Substitutions in a helical minibinder against a Mixta DUF1795 protein

The target is a DUF1795 domain-containing protein from Mixta, possibly represented here by a single domain. The binding site spans several strands, an adjoining helical surface and the surrounding loops. The binder has 63 residues and meets this site with two helices. All structures and outcomes, whether stronger, weaker or unchanged binding, are computational predictions rather than measurements.

Target sequence: MSNTTSRCLFTEGSLAIPEGYIDQTVNVFRPMNGAKTAYSIARDRLPAGVTLADHISNQLAMLEKHMPGNQITERSSVWLGDRVIEGEQIVIEMQREGQHITQHQAIFLLDATLLVFTQTKNGPLAEEDNAQFTALLASFKPAA

Starting binder sequence: SKEERRKEYDKAKAEFMGIYNKVKKKVEELKKEGGKYAEEVRLLEHVMKWLIIMMIITLALFQ

The predicted pose of the binder on its target:
Amino acid sequence: MSNTTSRCLFTEGSLAIPEGYIDQTVNVFRPMNGAKTAYSIARDRLPAGVTLADHISNQLAMLEKHMPGNQITERSSVWLGDRVIEGEQIVIEMQREGQHITQHQAIFLLDATLLVFTQTKNGPLAEEDNAQFTALLASFKPAA
Amino acid sequence: SKEERRKEYDKAKAEFMGIYNKVKKKVEELKKEGGKYAEEVRLLEHVMKWLIIMMIITLALFQ
């Protein structure tokens, strides 16, 4: 029985993923009508034997090495959903040639899947930006 | 303004692509060593994917 096919599920329906391909779905919510932030949801796989904390530390080290001038201004615990999954959040300040981009990432491990939520803003985060991201994360409900 | 958003879009895109290309070149150099740096290559290829995702999200700010 070699006909098992992974499906990609999205808002409008689903399709069969071709053999030899991996689903790397990214959701992006872009701002409109005066909103100042964009949101994304990305997925990745965590290698066996690697903890979430070590993975984050390794990625930050590689970013520092290859994207010098970035500042990590926050790294702490955070919840996805109503205390469903505990993970880590980080804030990255990226300043280049008069451009200041802030990325607030909340990272969770769901089985072997890294689930990464990112809030991105041109400029520093305000309290209302943090409150909105918290509400977005709190609205998560696991698939049935 | 649209003009300011376009300038920010172009600047961010150029910055991310510059970093991406530097990392890609490093990966190509390490692969010439016949697998000696397989773990570093794996981590750097992960960084390349992450850079593309970060670029897409950042550019969404400026559309």

In the starting design, which is the initial lead, the first helix touches target R96, E97, Q99, H66 and M67. The second lies against the target helix at M62 and L63 and crosses strand residues including S40, D44, Q103 and T120. Each mutant is made from the current lead and compared with it, and its substitutions are kept only if it ranks better.

The first mutant changes K to Q at position 11, E to D at position 15 and W to I at position 50, and it ranks worse. In the current lead, binder K11 hydrogen bonds to the target E97 backbone, binder E15 pairs with target R96, and binder W50 rests on target L63 and Q105. Losing the large ring may leave a gap, but the mutant cannot be placed reliably and the three effects cannot be separated.

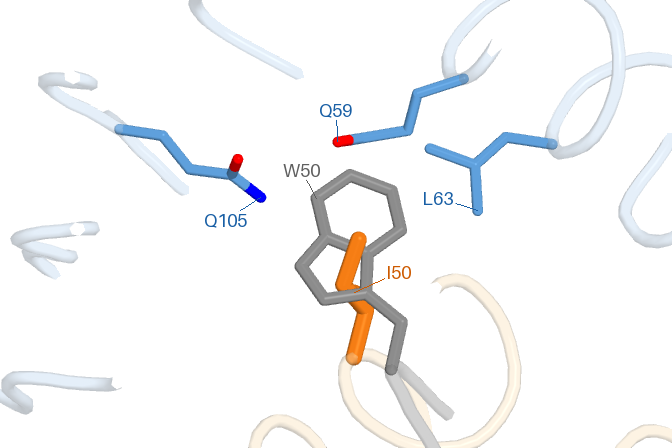
W to I at position 50 beside target Q59, L63 and Q105, with the old side chain gray, the new one orange and target residues blue. Dashes in these pictures mark polar contacts in a single prediction; some don't hold up in repeat predictions, and the text doesn't count them.

Changing V to Y at position 47 leaves the ranking about the same. Valine touches target M62, whereas tyrosine also reaches L63, H66 and M67. Elsewhere, binder E40 gains a salt bridge to target K65, and binder E8 loses a backbone hydrogen bond to target Q99. There appears to be room for a ring, without a net advantage.

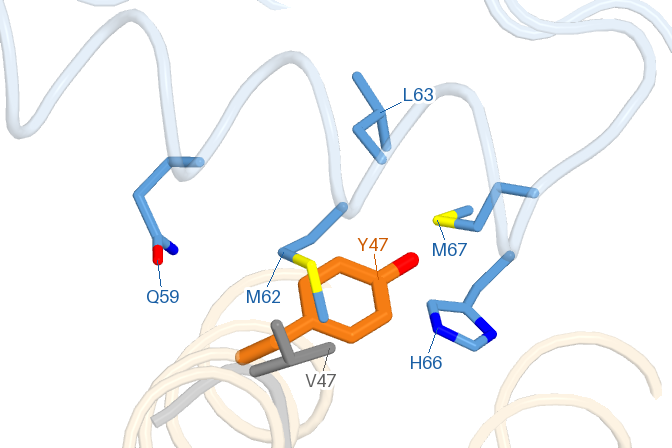
V to Y at position 47, with target Q59, M62, L63, H66 and M67.

A mutant with A to T at position 12 and L to D at position 51 scores level with the current lead. Threonine, like alanine, only grazes target Q99. Aspartate gives up most of leucine's contact with target M67. A charge beside methionine would ordinarily be costly, and the contacts do not explain the tolerance.

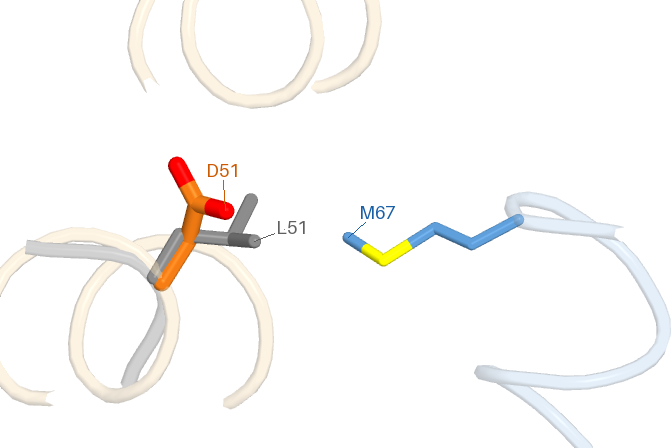
L to D at position 51, next to target M67.

Replacing K with N at position 11 and L with Y at position 61 has little predicted effect. Asparagine loses lysine's contacts with target E97 and Q99. Tyrosine exchanges leucine's packing against target T37, T120, K121 and N122 for contact with K36 and hydrogen bonds to the target backbone at K36, A38 and T120. The gains and losses may offset each other.

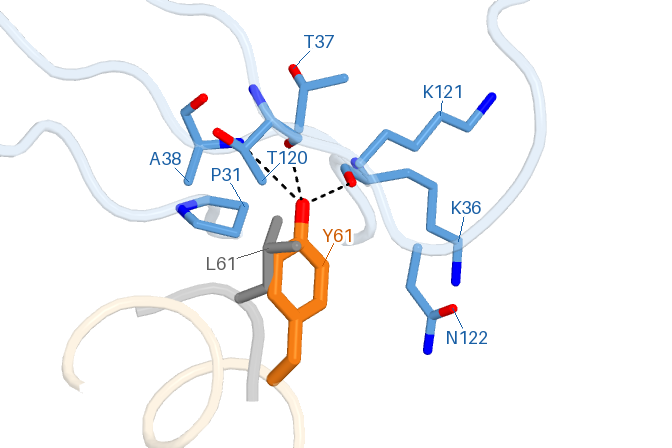
L to Y at position 61, among target residues including K36, T37, A38 and T120.

With E to L at position 8, E to A at position 15 and L to M at position 44, the ranking again holds steady. Leucine lies against target Q99 where glutamate made hydrogen bonds, alanine forfeits the salt bridge to target R96, and methionine keeps target M62 but loses H66. That salt bridge seems dispensable in this combination, although a new one between binder E40 and target K65 may compensate.

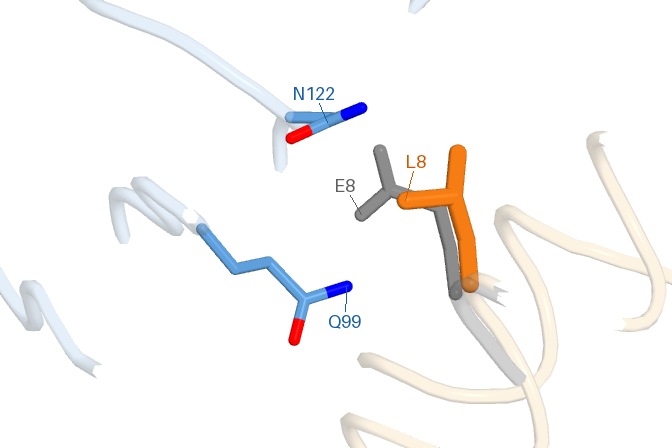
E to L at position 8, with target Q99 and N122.

The calculation is indifferent to E to G at position 8 combined with I to M at position 53. Glycine loses the hydrogen bonds to target Q99, while methionine preserves isoleucine's contact with target V26. This suggests that the glutamate's hydrogen bonds contribute little overall.

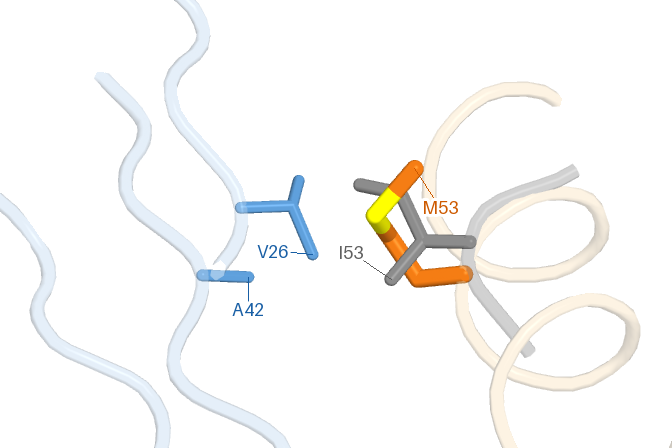
I to M at position 53, near target V26 and A42.

For R to E at position 42 with A to E at position 60, the predicted effect is negative. Binder R42 lies against target P47 in the current lead, and binder A60 sits at the edge of target V28, R30, P31 and A38. Glutamate at position 60 might crowd this spot, but the mutant yields no dependable complex to inspect.

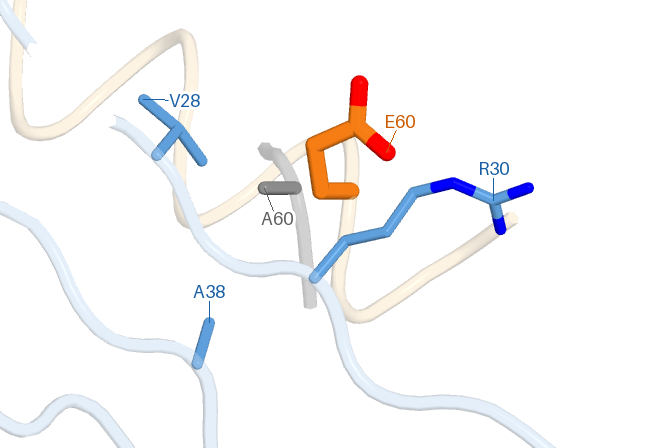
A to E at position 60, with target V28, R30 and A38.

The pair F to A at position 16 and L to R at position 44 scores far below the current lead. Originally, binder F16 brushes target M67 and binder L44 covers target M62 and H66. The mutant's placement is uncertain. Removing two hydrophobic side chains could weaken either this patch or the packing between the binder's own helices.

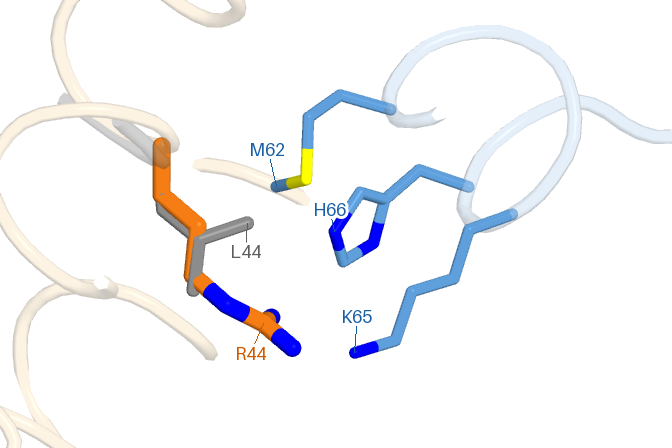
L to R at position 44, facing target M62, K65 and H66.

The single substitution E to I at position 8 ranks far better and becomes the current lead. Isoleucine packs against target Q99 in place of glutamate's hydrogen bonds. Binder L43 and H46 gain contact with target Q59, and binder K49 trades its salt bridge with target D44 for a hydrogen bond to the target R43 backbone. A branched nonpolar residue may seat the binder better. Leucine here brought no net gain, but it came with two other substitutions.

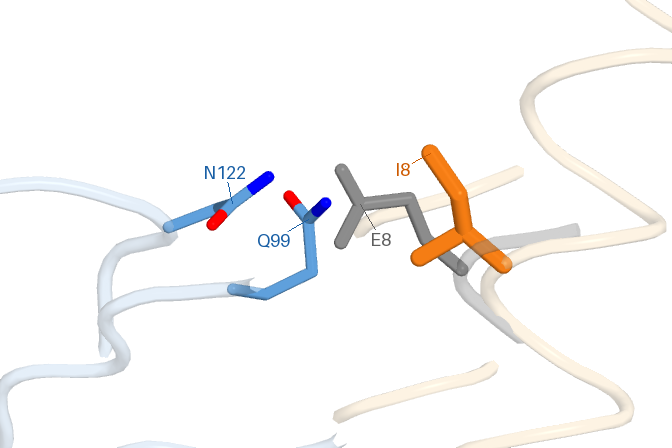
E to I at position 8, with target Q99 and N122.

Combining K to R at position 11, E to M at position 15 and L to V at position 61 is strongly disfavored by the calculation. The original residues contact target E97, target R96 and the target patch of T37, A38, T120 and K121, respectively. No trustworthy arrangement emerges for the mutant. Valine may be too short for that patch, and methionine cannot form a salt bridge, but neither cause is isolated.

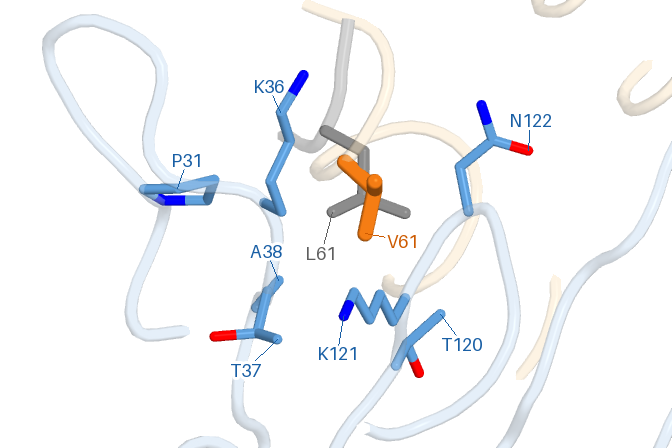
L to V at position 61, among target residues including T37, A38, T120 and K121.

Changing K to R at position 49 makes no appreciable difference to the ranking. Lysine hydrogen bonds to target Q24 and the target R43 backbone, whereas arginine simply leans on Q24. With the positive charge preserved, those particular bonds appear unnecessary.

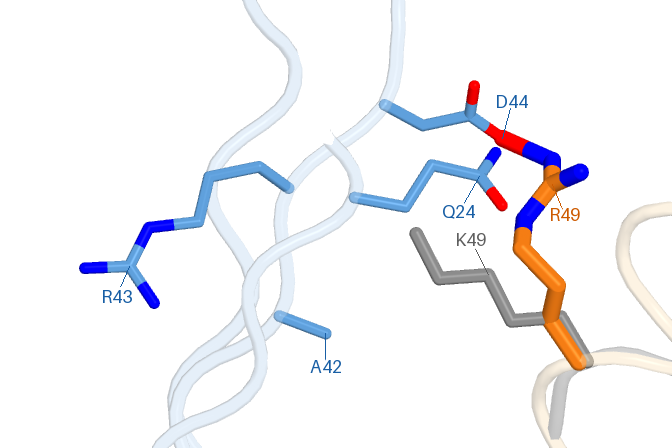
K to R at position 49, with target Q24, A42, R43 and D44.

A mutant carrying F to Y at both positions 16 and 62 scores about the same as the current lead. Binder Y16 keeps contact with target M67 but not R96, and binder Y62 adds a hydrogen bond to target N122. Both hydroxyl groups seem to be accommodated without net benefit.

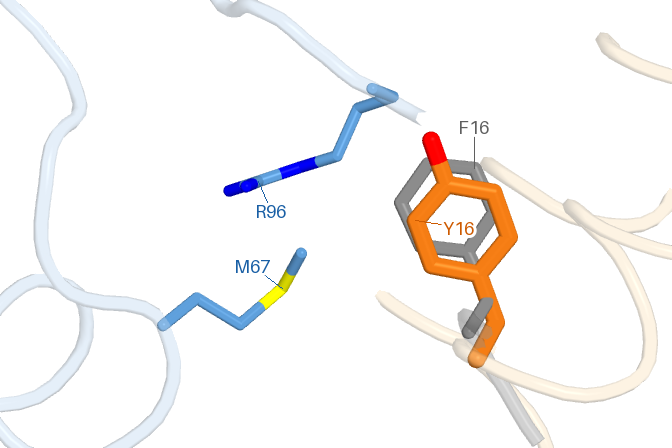
F to Y at position 16, beside target M67 and R96.

With A to I at position 12 and V to L at position 47, the modelled interface improves, and both substitutions are carried forward. Isoleucine reaches target R96 and E97, where alanine had no stable contact. Leucine extends valine's contact with target M62 to L63 and H66. Binder W50 also gains target Q59 and I92, and binder K49 regains its salt bridge to target D44. Fuller packing is a plausible cause, though neither substitution can be credited alone.

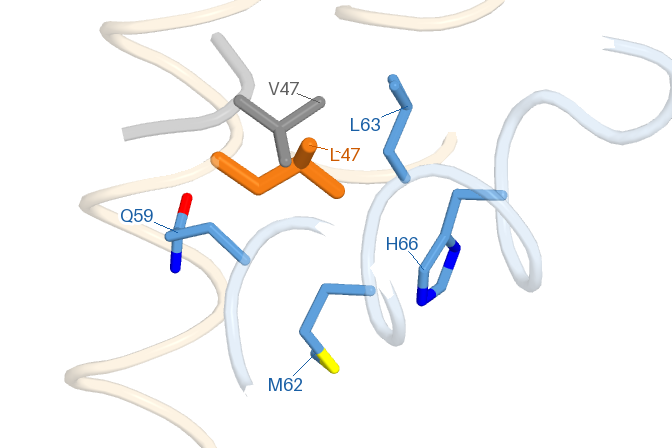
V to L at position 47, with target Q59, M62, L63 and H66.

The combination of I to Y at position 12, F to D at position 16 and Q to F at position 63 is roughly neutral in the calculation. Tyrosine spreads over target R96, E97, Q99 and I101 and hydrogen bonds to the R96 backbone. Aspartate swaps contact with target M67 for a salt bridge to R96, and binder F63 finds no steady partner. Binder L47 meanwhile loses target M62 and L63, perhaps cancelling the gains.

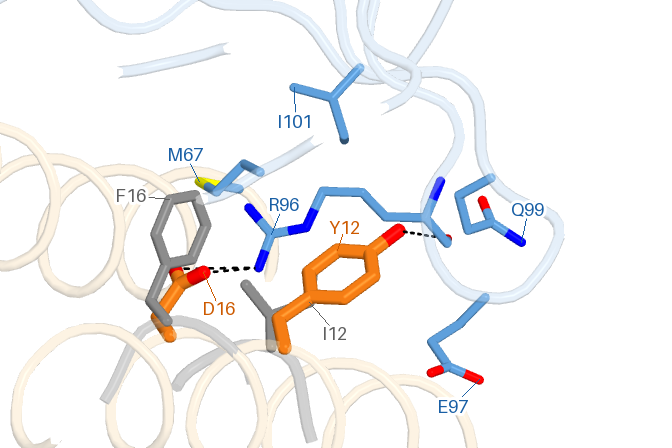
I to Y at position 12 and F to D at position 16, with target M67, R96, E97, Q99 and I101.

For K to E at position 26, R to E at position 42 and I to G at position 57, the predicted effect is positive, and all three enter the current lead. Binder E26 hydrogen bonds to target H66, which lysine scarcely reached, and binder E42 retains contact with target P47. Glycine relinquishes isoleucine's packing against target S40, T118 and T120, while binder W50 gains target L60 and I90. Less bulk over these polar strand residues may let the helix settle, although the charge reversals could also contribute.

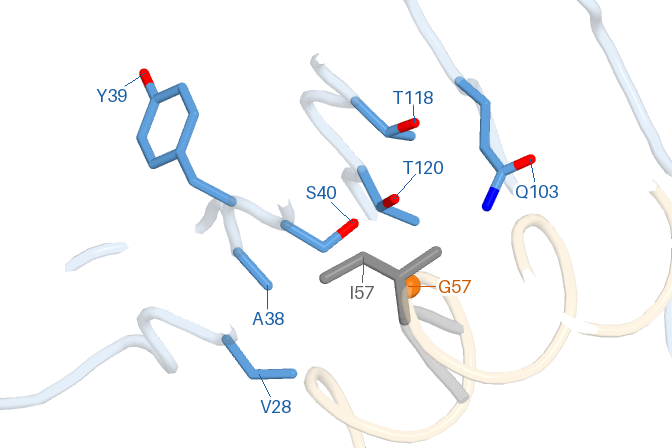
I to G at position 57, over target residues including S40, Q103, T118 and T120.

On changing L to W at position 43, L to N at position 47 and I to L at position 56, the modelled interface deteriorates sharply. Position 43 shifts from target M62 to V50, H55 and N58, and asparagine keeps target M62 but loses L63 and H66. Both positions lose backbone hydrogen bonds to target Q59, and binder L56 hardly reaches target V26, which isoleucine covered. Poorer coverage of the hydrophobic face of the target helix is a likely explanation.

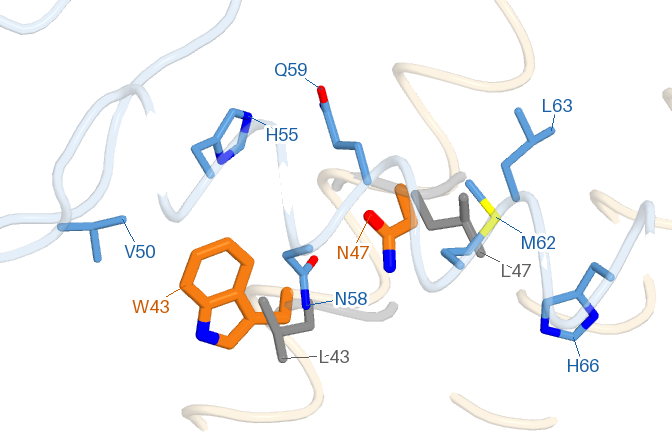
L to N at position 47 and L to W at position 43, with target residues including H55, N58, M62 and L63.

Shortening I to V at position 53 leaves the ranking essentially unchanged. Both side chains rest on target A42, so the extra carbon of isoleucine seems to add little.

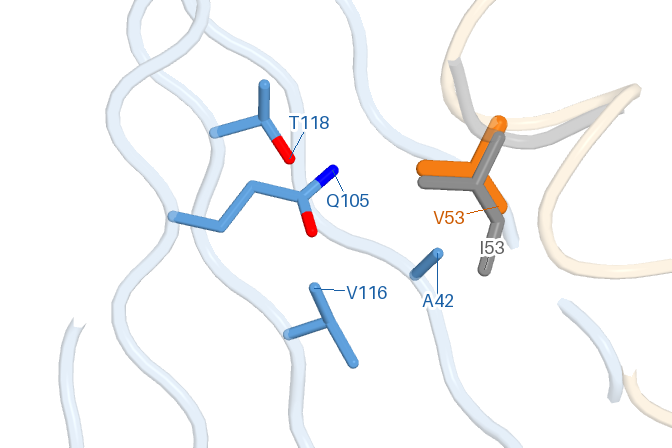
I to V at position 53, with target A42, Q105, V116 and T118.

The substitution G to Q at position 57 scores below the current lead. Where glycine makes only glancing contact, glutamine hydrogen bonds to target S40, Q103 and T118. However, binder K49, W50 and L51 lose packing against target D44, I90 and M67, respectively. The longer side chain may prop the helix away from the target, at a cost its hydrogen bonds do not repay.

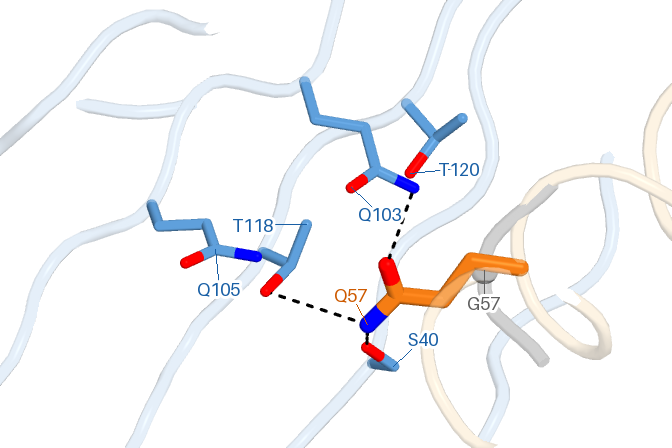
G to Q at position 57, with target S40, Q103, Q105, T118 and T120.

A mutant with K to R at position 11 and K to N at position 36 ranks alongside the current lead. Arginine touches target E97 as lysine does, and neither residue at position 36 engages the target consistently, which fits the lack of change.

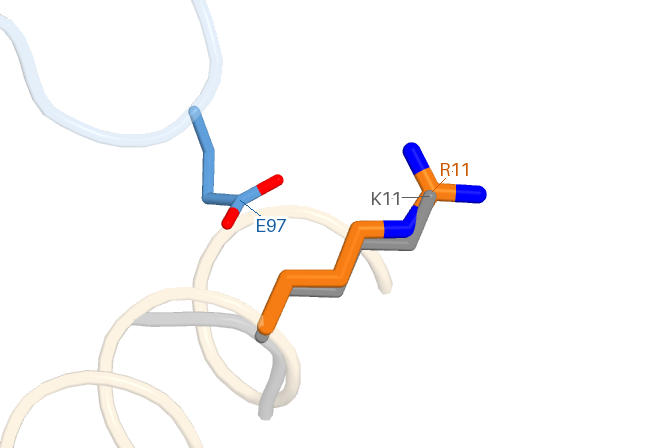
K to R at position 11, beside target E97.

The best design overall ranks far better than the start. It carries E to I at position 8, A to I at position 12, K to E at position 26, R to E at position 42, V to L at position 47 and I to G at position 57, and its interface is predicted with confidence.

Final binder sequence: SKEERRKIYDKIKAEFMGIYNKVKKEVEELKKEGGKYAEEVELLEHLMKWLIIMMIGTLALFQ

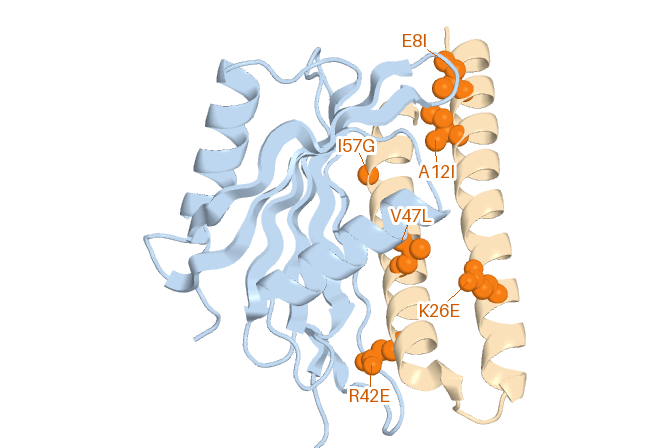
The final complex, with the target pale blue, the binder pale orange and side chains that differ from the start as orange spheres.

The predictions favor a binder whose second helix presents a broad hydrophobic face. Binder W50 sits among target L60, L63, I90 and I92 and hydrogen bonds to target Q105. Around it, binder M54 and leucines at positions 43, 44, 47 and 51 cover target M62, L63, H66 and M67. Glycine is the preferred residue among those tried at position 57, while position 61 accommodates a large one such as leucine or tyrosine. On the first helix, isoleucine at position 8 against target Q99 has the clearest individual support, and isoleucine at position 12 is favored together with leucine at 47. Polar contacts border this face, with binder E15, E26 and K49 meeting target R96, H66 and D44.

The predictions disfavor glutamine at position 57, as well as combinations that shrink binder W50 or L61, put polar residues at 44 or 47, or place glutamate at 60. Added hydrogen bonds alone are a poor guide to predicted affinity at this site, especially when they come at the expense of hydrophobic packing.